Q: The target is a SUKH-3 domain-containing protein from Comamonas: MLNFESPVVLELLIAQGWTPERETAIPAIVRSSLDTQPRLASHPAVAALQNLAGLHIGQVGSGRECATSDIEFDWLEDHFTGEDPDDTLIAWEQRLNTRLIPLAEVHHAHSQLLMAHDGRCFSWSFVGISFEGENIQQALEHLLLGIRSRPMLEPGQSATTLYGLKYKAGDPEIYRY
The starting design is a 63-residue minibinder: MSLEEKLTILMYQMMKEEYMKKEGLTEEEYEEKVESGEAYHSKLGKKDMRKLRKKFRKFVKKL

Structure prediction before any mutation:
């Protein structure tokens, strides 16, 4: 069961036939992987995907601070099976001390929405990772309204760019992890 | 040209090249489709985009 209070999130989900009680089957290949990985089986992304997988909401357009996004929820099976591992994502999992599970392709698949074990959500794009929200409710609202995610620095990195804006270590916009 | 501008150009060039490869297009045919509005709207599927994102991030990390 998953609930949303944001009007924009609710409206777009309900238009796709979504209900809070929605529960779709876990694909067989994913279930097989989960049976051998109890920490992954308990990850909150599993329940979120059972509720959301197969839905495609939103559109790319003008937003409040940046462009809005479309969001296509789906099981990215290779991530669960361990096929074609991504060393750069694994490095972020180590830094954040969590598995980062993809929930969706975002913005015409220019990025992915990731969920951490504690429910935090991140955008994983061509240029790296940024913080989307403390939970899926906040992350979806920000993506659909075009509210900027927060930049993140690798250890030892002094500056980064996000949305064409430059950020330096110590800036309040930087997400500390 | 700044590094950020160079990386943006590279990103779009990689997407263009993959689209041309997938569709069997020459550069002239691709540019014709762009002019008509038929291309550049990210016609690549999500599996192809995922691979490109990974390839691009690996390239950037080695700079």
């Amino acid at each position: 069961m998953l609930n949303f209070e944001s009007p924009v999130v609710l409206e777009l989900l309900i238009a796709q036939g979504w209900t809070p009680e929605r529960e779709t089957a876990i694909p067989a290949i994913v279930r097989s992987s989960l049976d051998t990985q109890p920490r992954l089986a308990s990850h909150p992304a599993v329940a979120a995907l059972q509720n959301l997988a197969g839905l495609h909401i939103g559109q790319v357009g003008s937003g409040r601070e940046c462009a809005t996004s479309d969001i296509e929820f789906d099981w990215l099976e290779d991530h669960f099976t361990g096929e074609d591992p991504d060393d750069t994502l694994i490095a972020w999992e180590q830094r954040l001390n969590t598995r980062l599970i993809p929930l969706a392709e975002v913005h015409h698949a220019h990025s992915q929405l990731l969920m951490a074990h504690d429910g935090r959500c991140f955008s994983w794009s061509f240029v790296g990772i940024s913080f989307e929200g403390e939970n899926i409710q906040q992350a979806l609202e920000h993506l659909l309204l075009g509210i900027r995610s927060r930049p993140m620095l690798e250890p030892g990195q002094s500056a980064t760019t996000l949305y064409g804006l430059k950020y330096k270590a110590g800036d309040p916009e930087i997400y500390r992890y | 040209m700044s590094l950020e501008e160079k990386l943006t150009i590279l990103m779009y060039q990689m997407m263009k090249e993959e689209y041309m490869k997938k569709e069997g297009l020459t550069e002239e045919e691709y540019e014709e489709k762009v002019e008509s509005g038929e291309a550049y709207h990210s016609k690549l599927g999500k599996k192809d985009m995922r691979k490109l994102r990974k390839k691009f991030r690996k390239f950037v990390k080695k700079l």
How does it sit?

A: Structures and binding changes alike are predictions, not measurements. The binder's helix 3 lays lysines and arginines against the target's acidic residues, while methionines from helices 1 and 3, with Leu52 and Phe56, gather around the target's loop residue Phe126.

Q: Binder Lys61, in helix 3, grazes target Thr88. Does Lys61Arg compromise predicted recognition?

A: No, it is about the same. Arginine contacts Thr88 and forms a salt bridge with target Glu154, but nearby target Arg95 may repel it. The parent sequence stays.

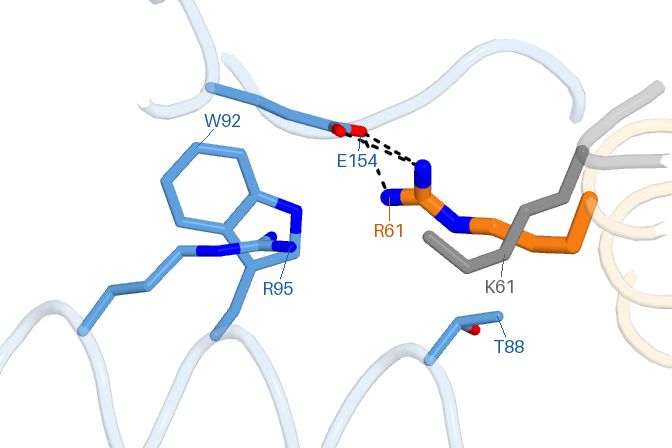
Lys61Arg near target Thr88, Arg95 and Glu154, with the old side chain gray, the new one orange and target residues blue. These views use one predicted model apiece and draw its polar contacts as dashes; the text goes by what most predictions agree on, which may be fewer bonds.

Q: Binder Lys54, in helix 3, bonds to target Asp84's charge and backbone and touches Asp86. Would Lys54Ser give a stronger or weaker binder?

A: Weaker, by prediction, with no reliable placement. Serine probably lacks the reach and charge for this acidic loop.

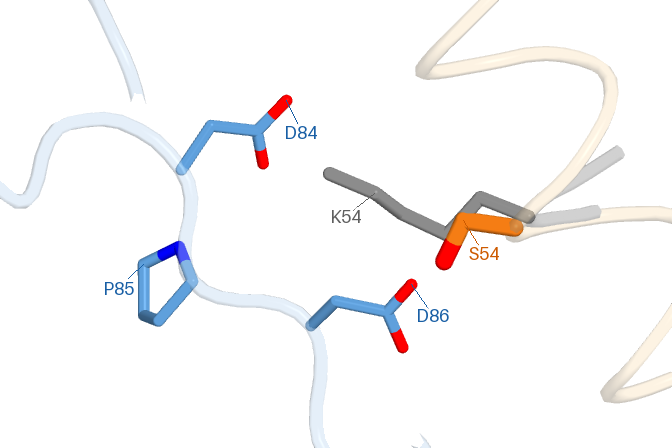
Lys54Ser beside target Asp84, Pro85 and Asp86.

Q: Binder Phe56, in helix 3, rests against target Phe126. Can Phe56Leu be regarded as beneficial?

A: No, it is predicted to be detrimental. Leucine still touches Phe126, but binder Met15 and Arg53 lose that ring as other contacts form. An aromatic partner may fit better.

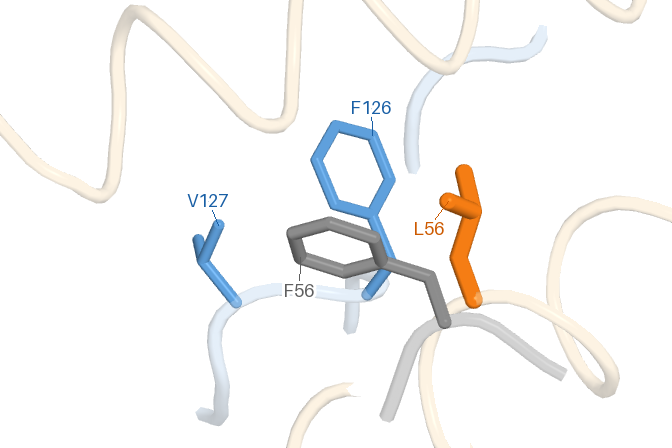
Phe56Leu beside target Phe126 and Val127.

Q: Binder Arg53, in helix 3, pairs with target Glu105, hydrogen-bonds to Ala109's backbone and touches Ser111, Gln112 and Phe126. Does Arg53Asn reduce the modelled hold?

A: Yes, it is reduced, and the pose is uncertain. Short, neutral asparagine probably cannot span those partners.

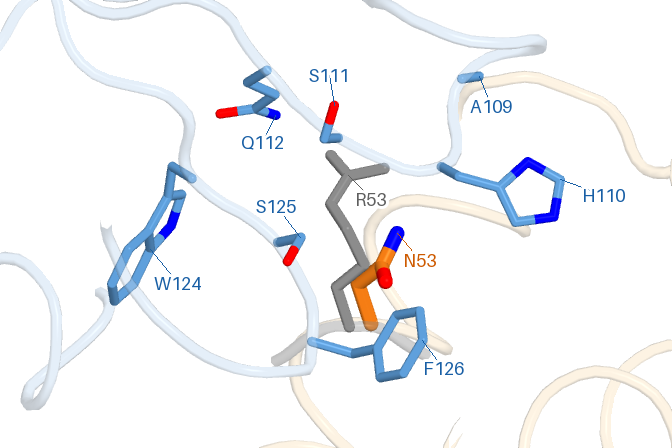
Arg53Asn among target Ala109, Ser111, Gln112 and Phe126.

Q: Binder Phe56 lies against target Phe126. Determine whether predicted binding rises after Phe56Glu.

A: No, it falls steeply, with no dependable pose. Charge likely suits this nonpolar spot even less than leucine does.

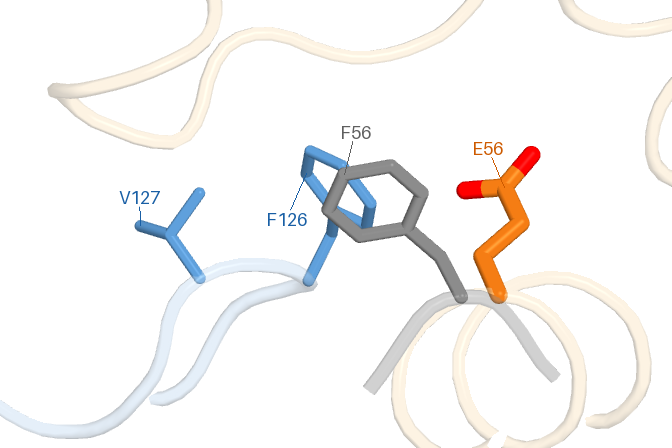
Phe56Glu beside target Phe126 and Val127.

Q: Binder Arg57, in helix 3, pairs with target Asp86, touches Trp124 and Phe126, and hydrogen-bonds to Ser125's backbone. Does Arg57Phe damage the interface?

A: Yes, predicted binding suffers greatly, and placement is unclear. Phenylalanine can supply neither the salt bridge nor the hydrogen bond, which may explain it.

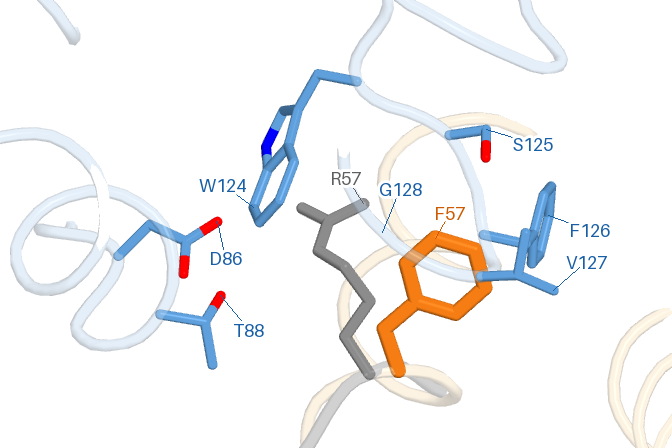
Arg57Phe, laid onto the earlier pose, near target Asp86, Trp124, Ser125 and Phe126.

Q: Binder Lys46, in helix 3, forms salt bridges with target Glu72 and Asp74 and touches Glu105. Does Lys46Tyr compromise recognition?

A: Yes, in the model, which finds no trustworthy pose. This acidic patch probably prefers a positive charge to a neutral ring.

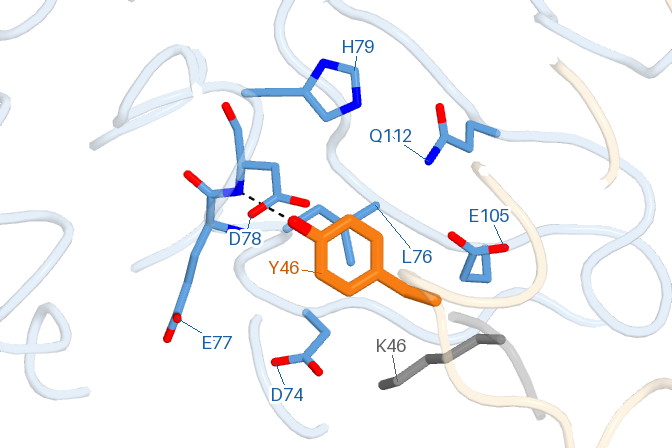
Lys46Tyr near target Asp74 and Glu105.

Q: Binder Tyr12, in helix 1, has no lasting target contact. Would Tyr12Asp give a stronger or weaker binder?

A: Much stronger, by prediction. Aspartate hydrogen-bonds to target His110, plausibly anchoring helix 1. Binder Glu4, Leu7 and Lys47 gain contacts with target Tyr163, Phe126 and Glu83, respectively, while Met15, Arg53 and Arg57 shed some, so resettling may contribute. This becomes the parent sequence.

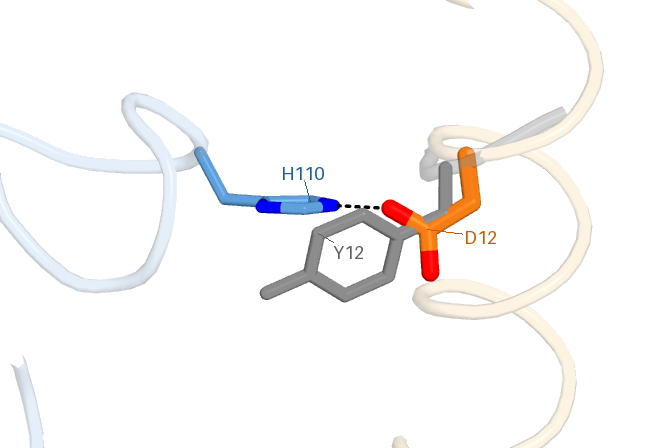
Tyr12Asp beside target His110, with the old binder laid onto the new pose.

Q: Binder Val60, in helix 3, now sits against target Phe126. Is Val60Ile beneficial for engagement?

A: No, it is predicted to be highly detrimental. Isoleucine only skims Phe126 and Val127, and binder Leu7 loses Phe126. The extra bulk may disturb a snug fit.

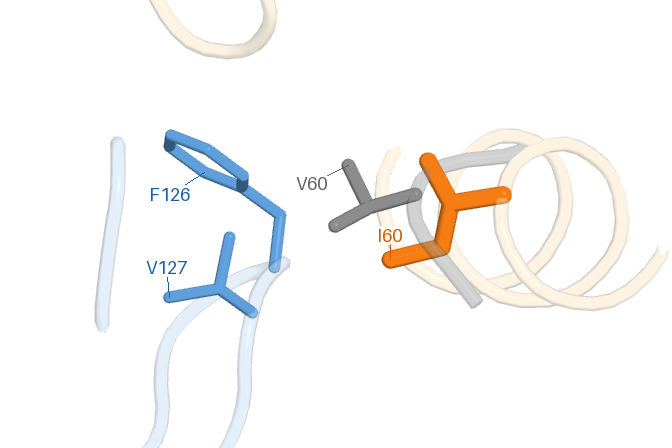
Val60Ile beside target Phe126 and Val127.

Q: Binder Arg53 still engages target Glu105, Gln112 and Ala109's backbone. Does Arg53Met reduce the hold?

A: Yes, the computed hold is greatly reduced. Methionine touches target His110 and Phe126 instead, without the polar bonds. Together with the asparagine result, this suggests that arginine's charged tip matters.

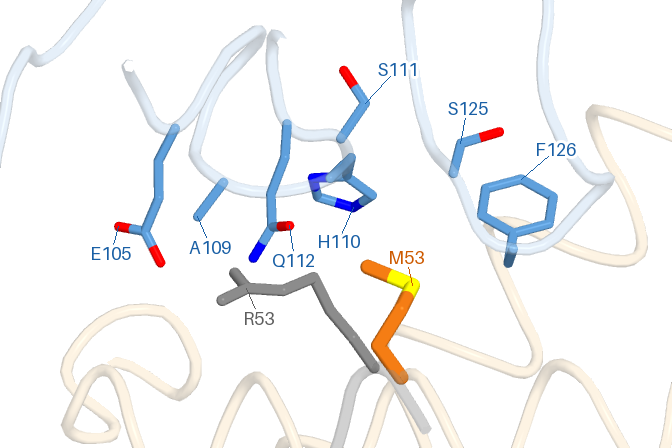
Arg53Met among target Glu105, Ala109, His110 and Phe126.

Q: Binder Met11, in helix 1, touches target His110 and Phe126. Determine whether binding rises after Met11Leu.

A: No, predicted binding falls. Leucine keeps the same partners, so the contacts do not explain the loss.

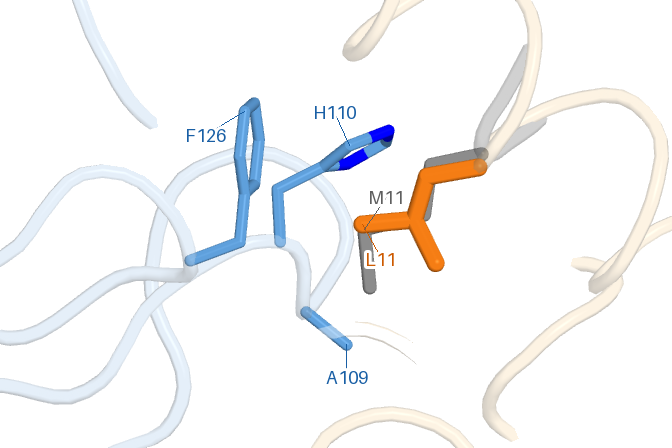
Met11Leu beside target His110 and Phe126.

Q: Binder Glu5, in helix 1, makes no sustained target contact. Does Glu5Gln damage the interface?

A: No, binding is expected to hold about level. Glutamine also stays clear, so this charge seems unimportant. Binder Val60 loses target Phe126 without evident cost. The parent sequence stays.

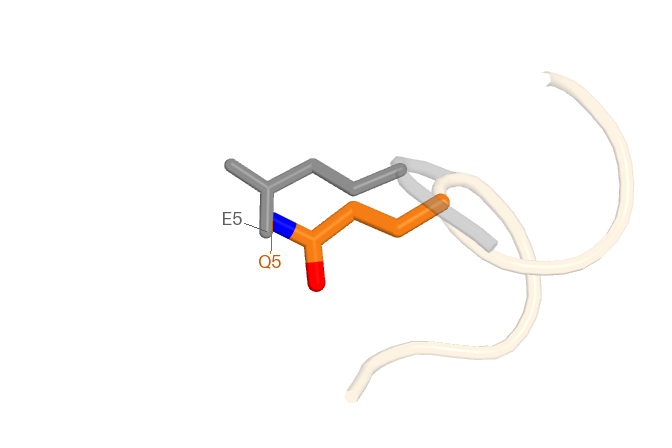
Glu5Gln, with no target residue close enough to draw.

Q: Binder Glu4, in helix 1, touches target Leu162 and Tyr163 and hydrogen-bonds to the Tyr163 and Gly164 backbone. Does Glu4Asp compromise recognition?

A: Yes, according to the prediction. Aspartate keeps the hydrogen bonds but loses the packing, and binder Met11 leaves target His110. The shorter side chain may pull helix 1 out of position.

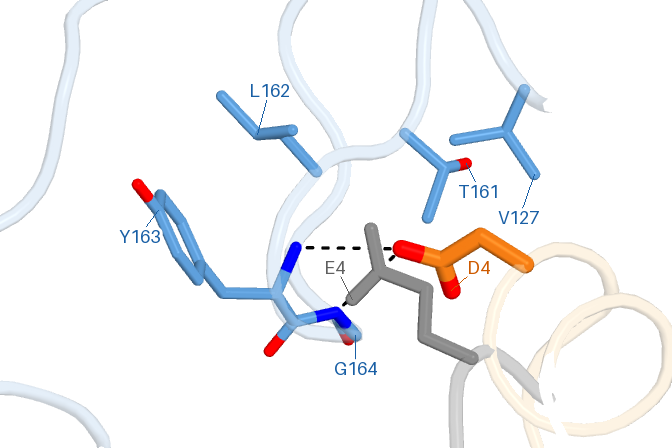
Glu4Asp near target Leu162, Tyr163 and Gly164.

Q: Binder Met15, in helix 1, leans on target His110. Would Met15Leu give a stronger or weaker binder?

A: A much weaker one is predicted. Leucine makes no lasting contact, and binder Met11 also loses His110. Methionine's flexible reach may be what fits here.

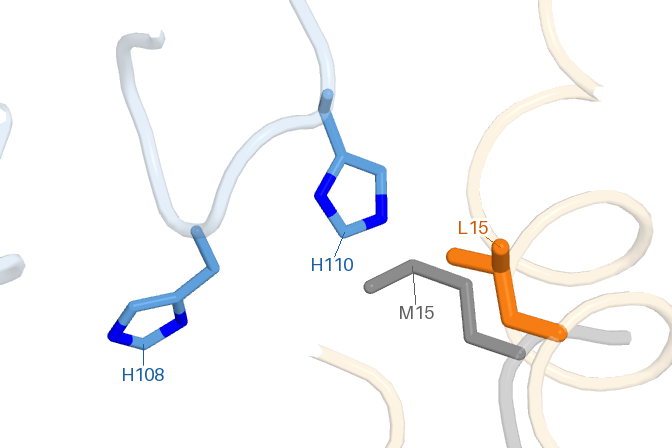
Met15Leu near target His108 and His110.

Q: Binder Glu4 bonds to the target's backbone at Tyr163 and Gly164. Is Glu4Gln beneficial?

A: No, it is modelled as detrimental. Glutamine merely brushes target Val127 and Thr161, suggesting that those bonds favor a carboxylate.

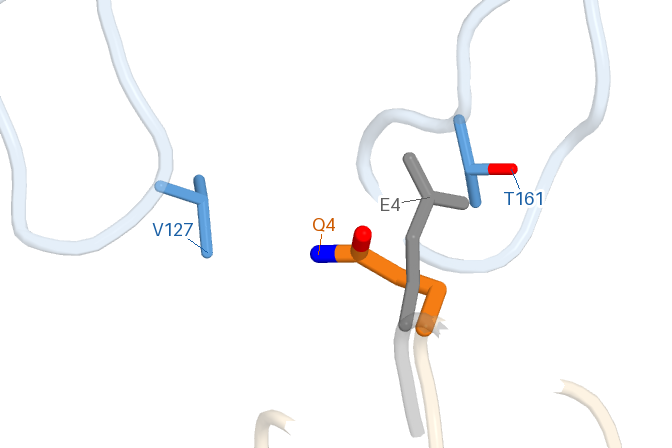
Glu4Gln near target Val127 and Thr161, with the old binder laid onto the new pose.

Q: Binder Lys54 now pairs with target Asp84, hydrogen-bonds to Pro85's backbone and touches Asp86. Does Lys54Asn reduce the hold?

A: Yes, the predicted hold drops sharply, despite new hydrogen bonds elsewhere. Asparagine hardly reaches either aspartate. Like serine, it probably lacks the needed length and charge.

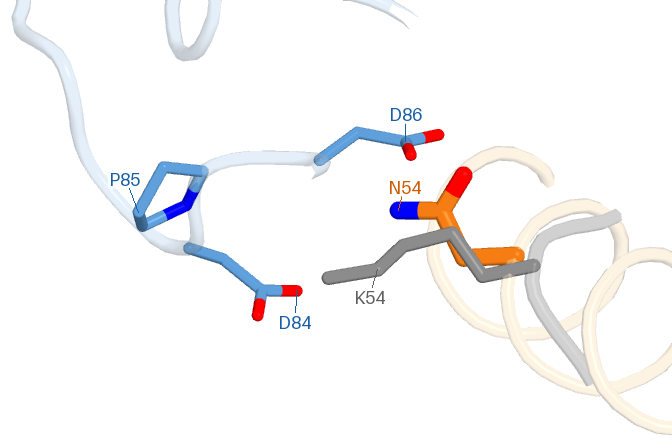
Lys54Asn beside target Asp84, Pro85 and Asp86.

Q: Binder Glu4 lies along the target's Leu162 to Gly164 stretch. Determine whether binding rises after Glu4Val.

A: No, computed binding falls. Valine touches target Val127, but its side chain cannot hydrogen-bond. The substitutions here suggest that both glutamate's length and its charge count.

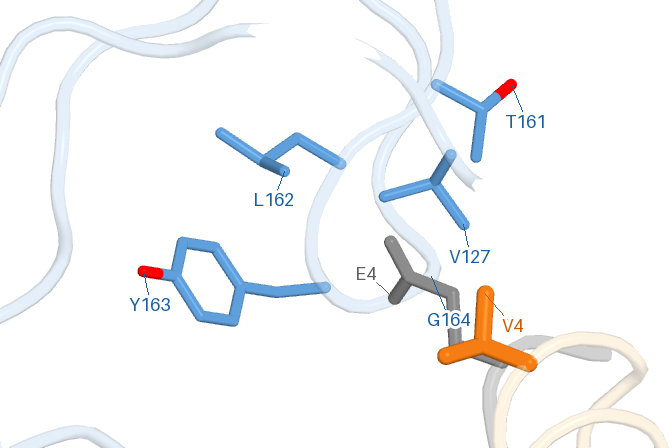
Glu4Val near target Val127, Tyr163 and Gly164.

Q: Binder Leu44, in helix 3, has no persistent target contact. Does Leu44Glu damage the interface?

A: No, predicted binding benefits greatly, and the mutation is kept. Glutamate makes no lasting contact either, but binder Tyr40 now touches target His110, and binder His41 meets target His56 and hydrogen-bonds to Glu72. Some packing by binder Glu4, Met11 and Lys46 is lost. The effect seems indirect, perhaps through repositioning of the loop before helix 3.

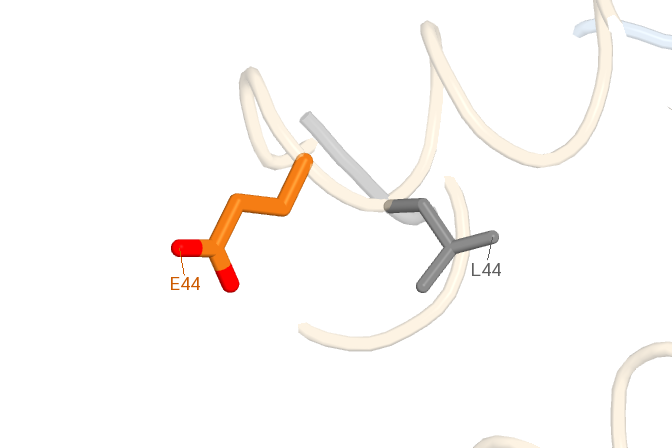
Leu44Glu, with no target residue close enough to draw.

Q: Which design is best overall?

A: Tyr12Asp/Leu44Glu, predicted to bind far better than the start, with a confidently modelled interface: MSLEEKLTILMDQMMKEEYMKKEGLTEEEYEEKVESGEAYHSKEGKKDMRKLRKKFRKFVKKL

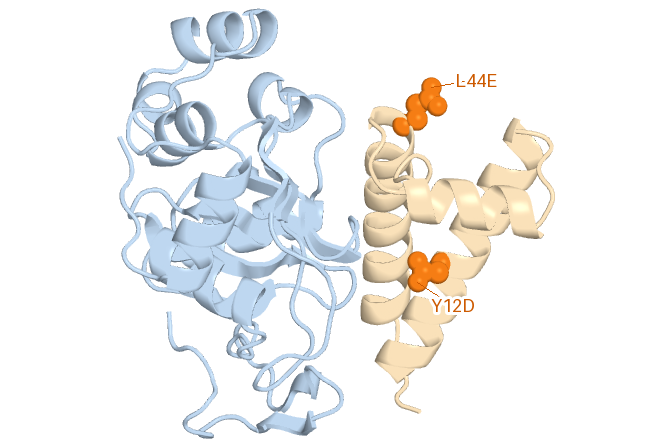
The final complex, with the target pale blue, the binder pale orange and the side chains that differ from the start as orange spheres.

Q: What does this target want from a binder?

A: The predictions favor long, positive side chains along helix 3: Lys46 for target Glu72 and Asp74, Arg53 for Glu105, Lys54 for Asp84 and Arg57 for Asp86. Neutral replacements fare poorly at each.

Around target Phe126, they favor a closely fitted nonpolar group of binder Leu7, Met11, aromatic Phe56 and small Val60. Avoid charge or leucine at 56, extra bulk at 60, and leucine for the methionines at 11 and 15.

They also favor acidic residues at particular binder positions: full-length Glu4 for the target's Tyr163 and Gly164 backbone, Asp12 for target His110, and Glu44, which may help the binder's Tyr40 and His41 settle against the target's histidines. Binder positions 5 and 61 tolerate the conservative mutations tried, without predicted gain.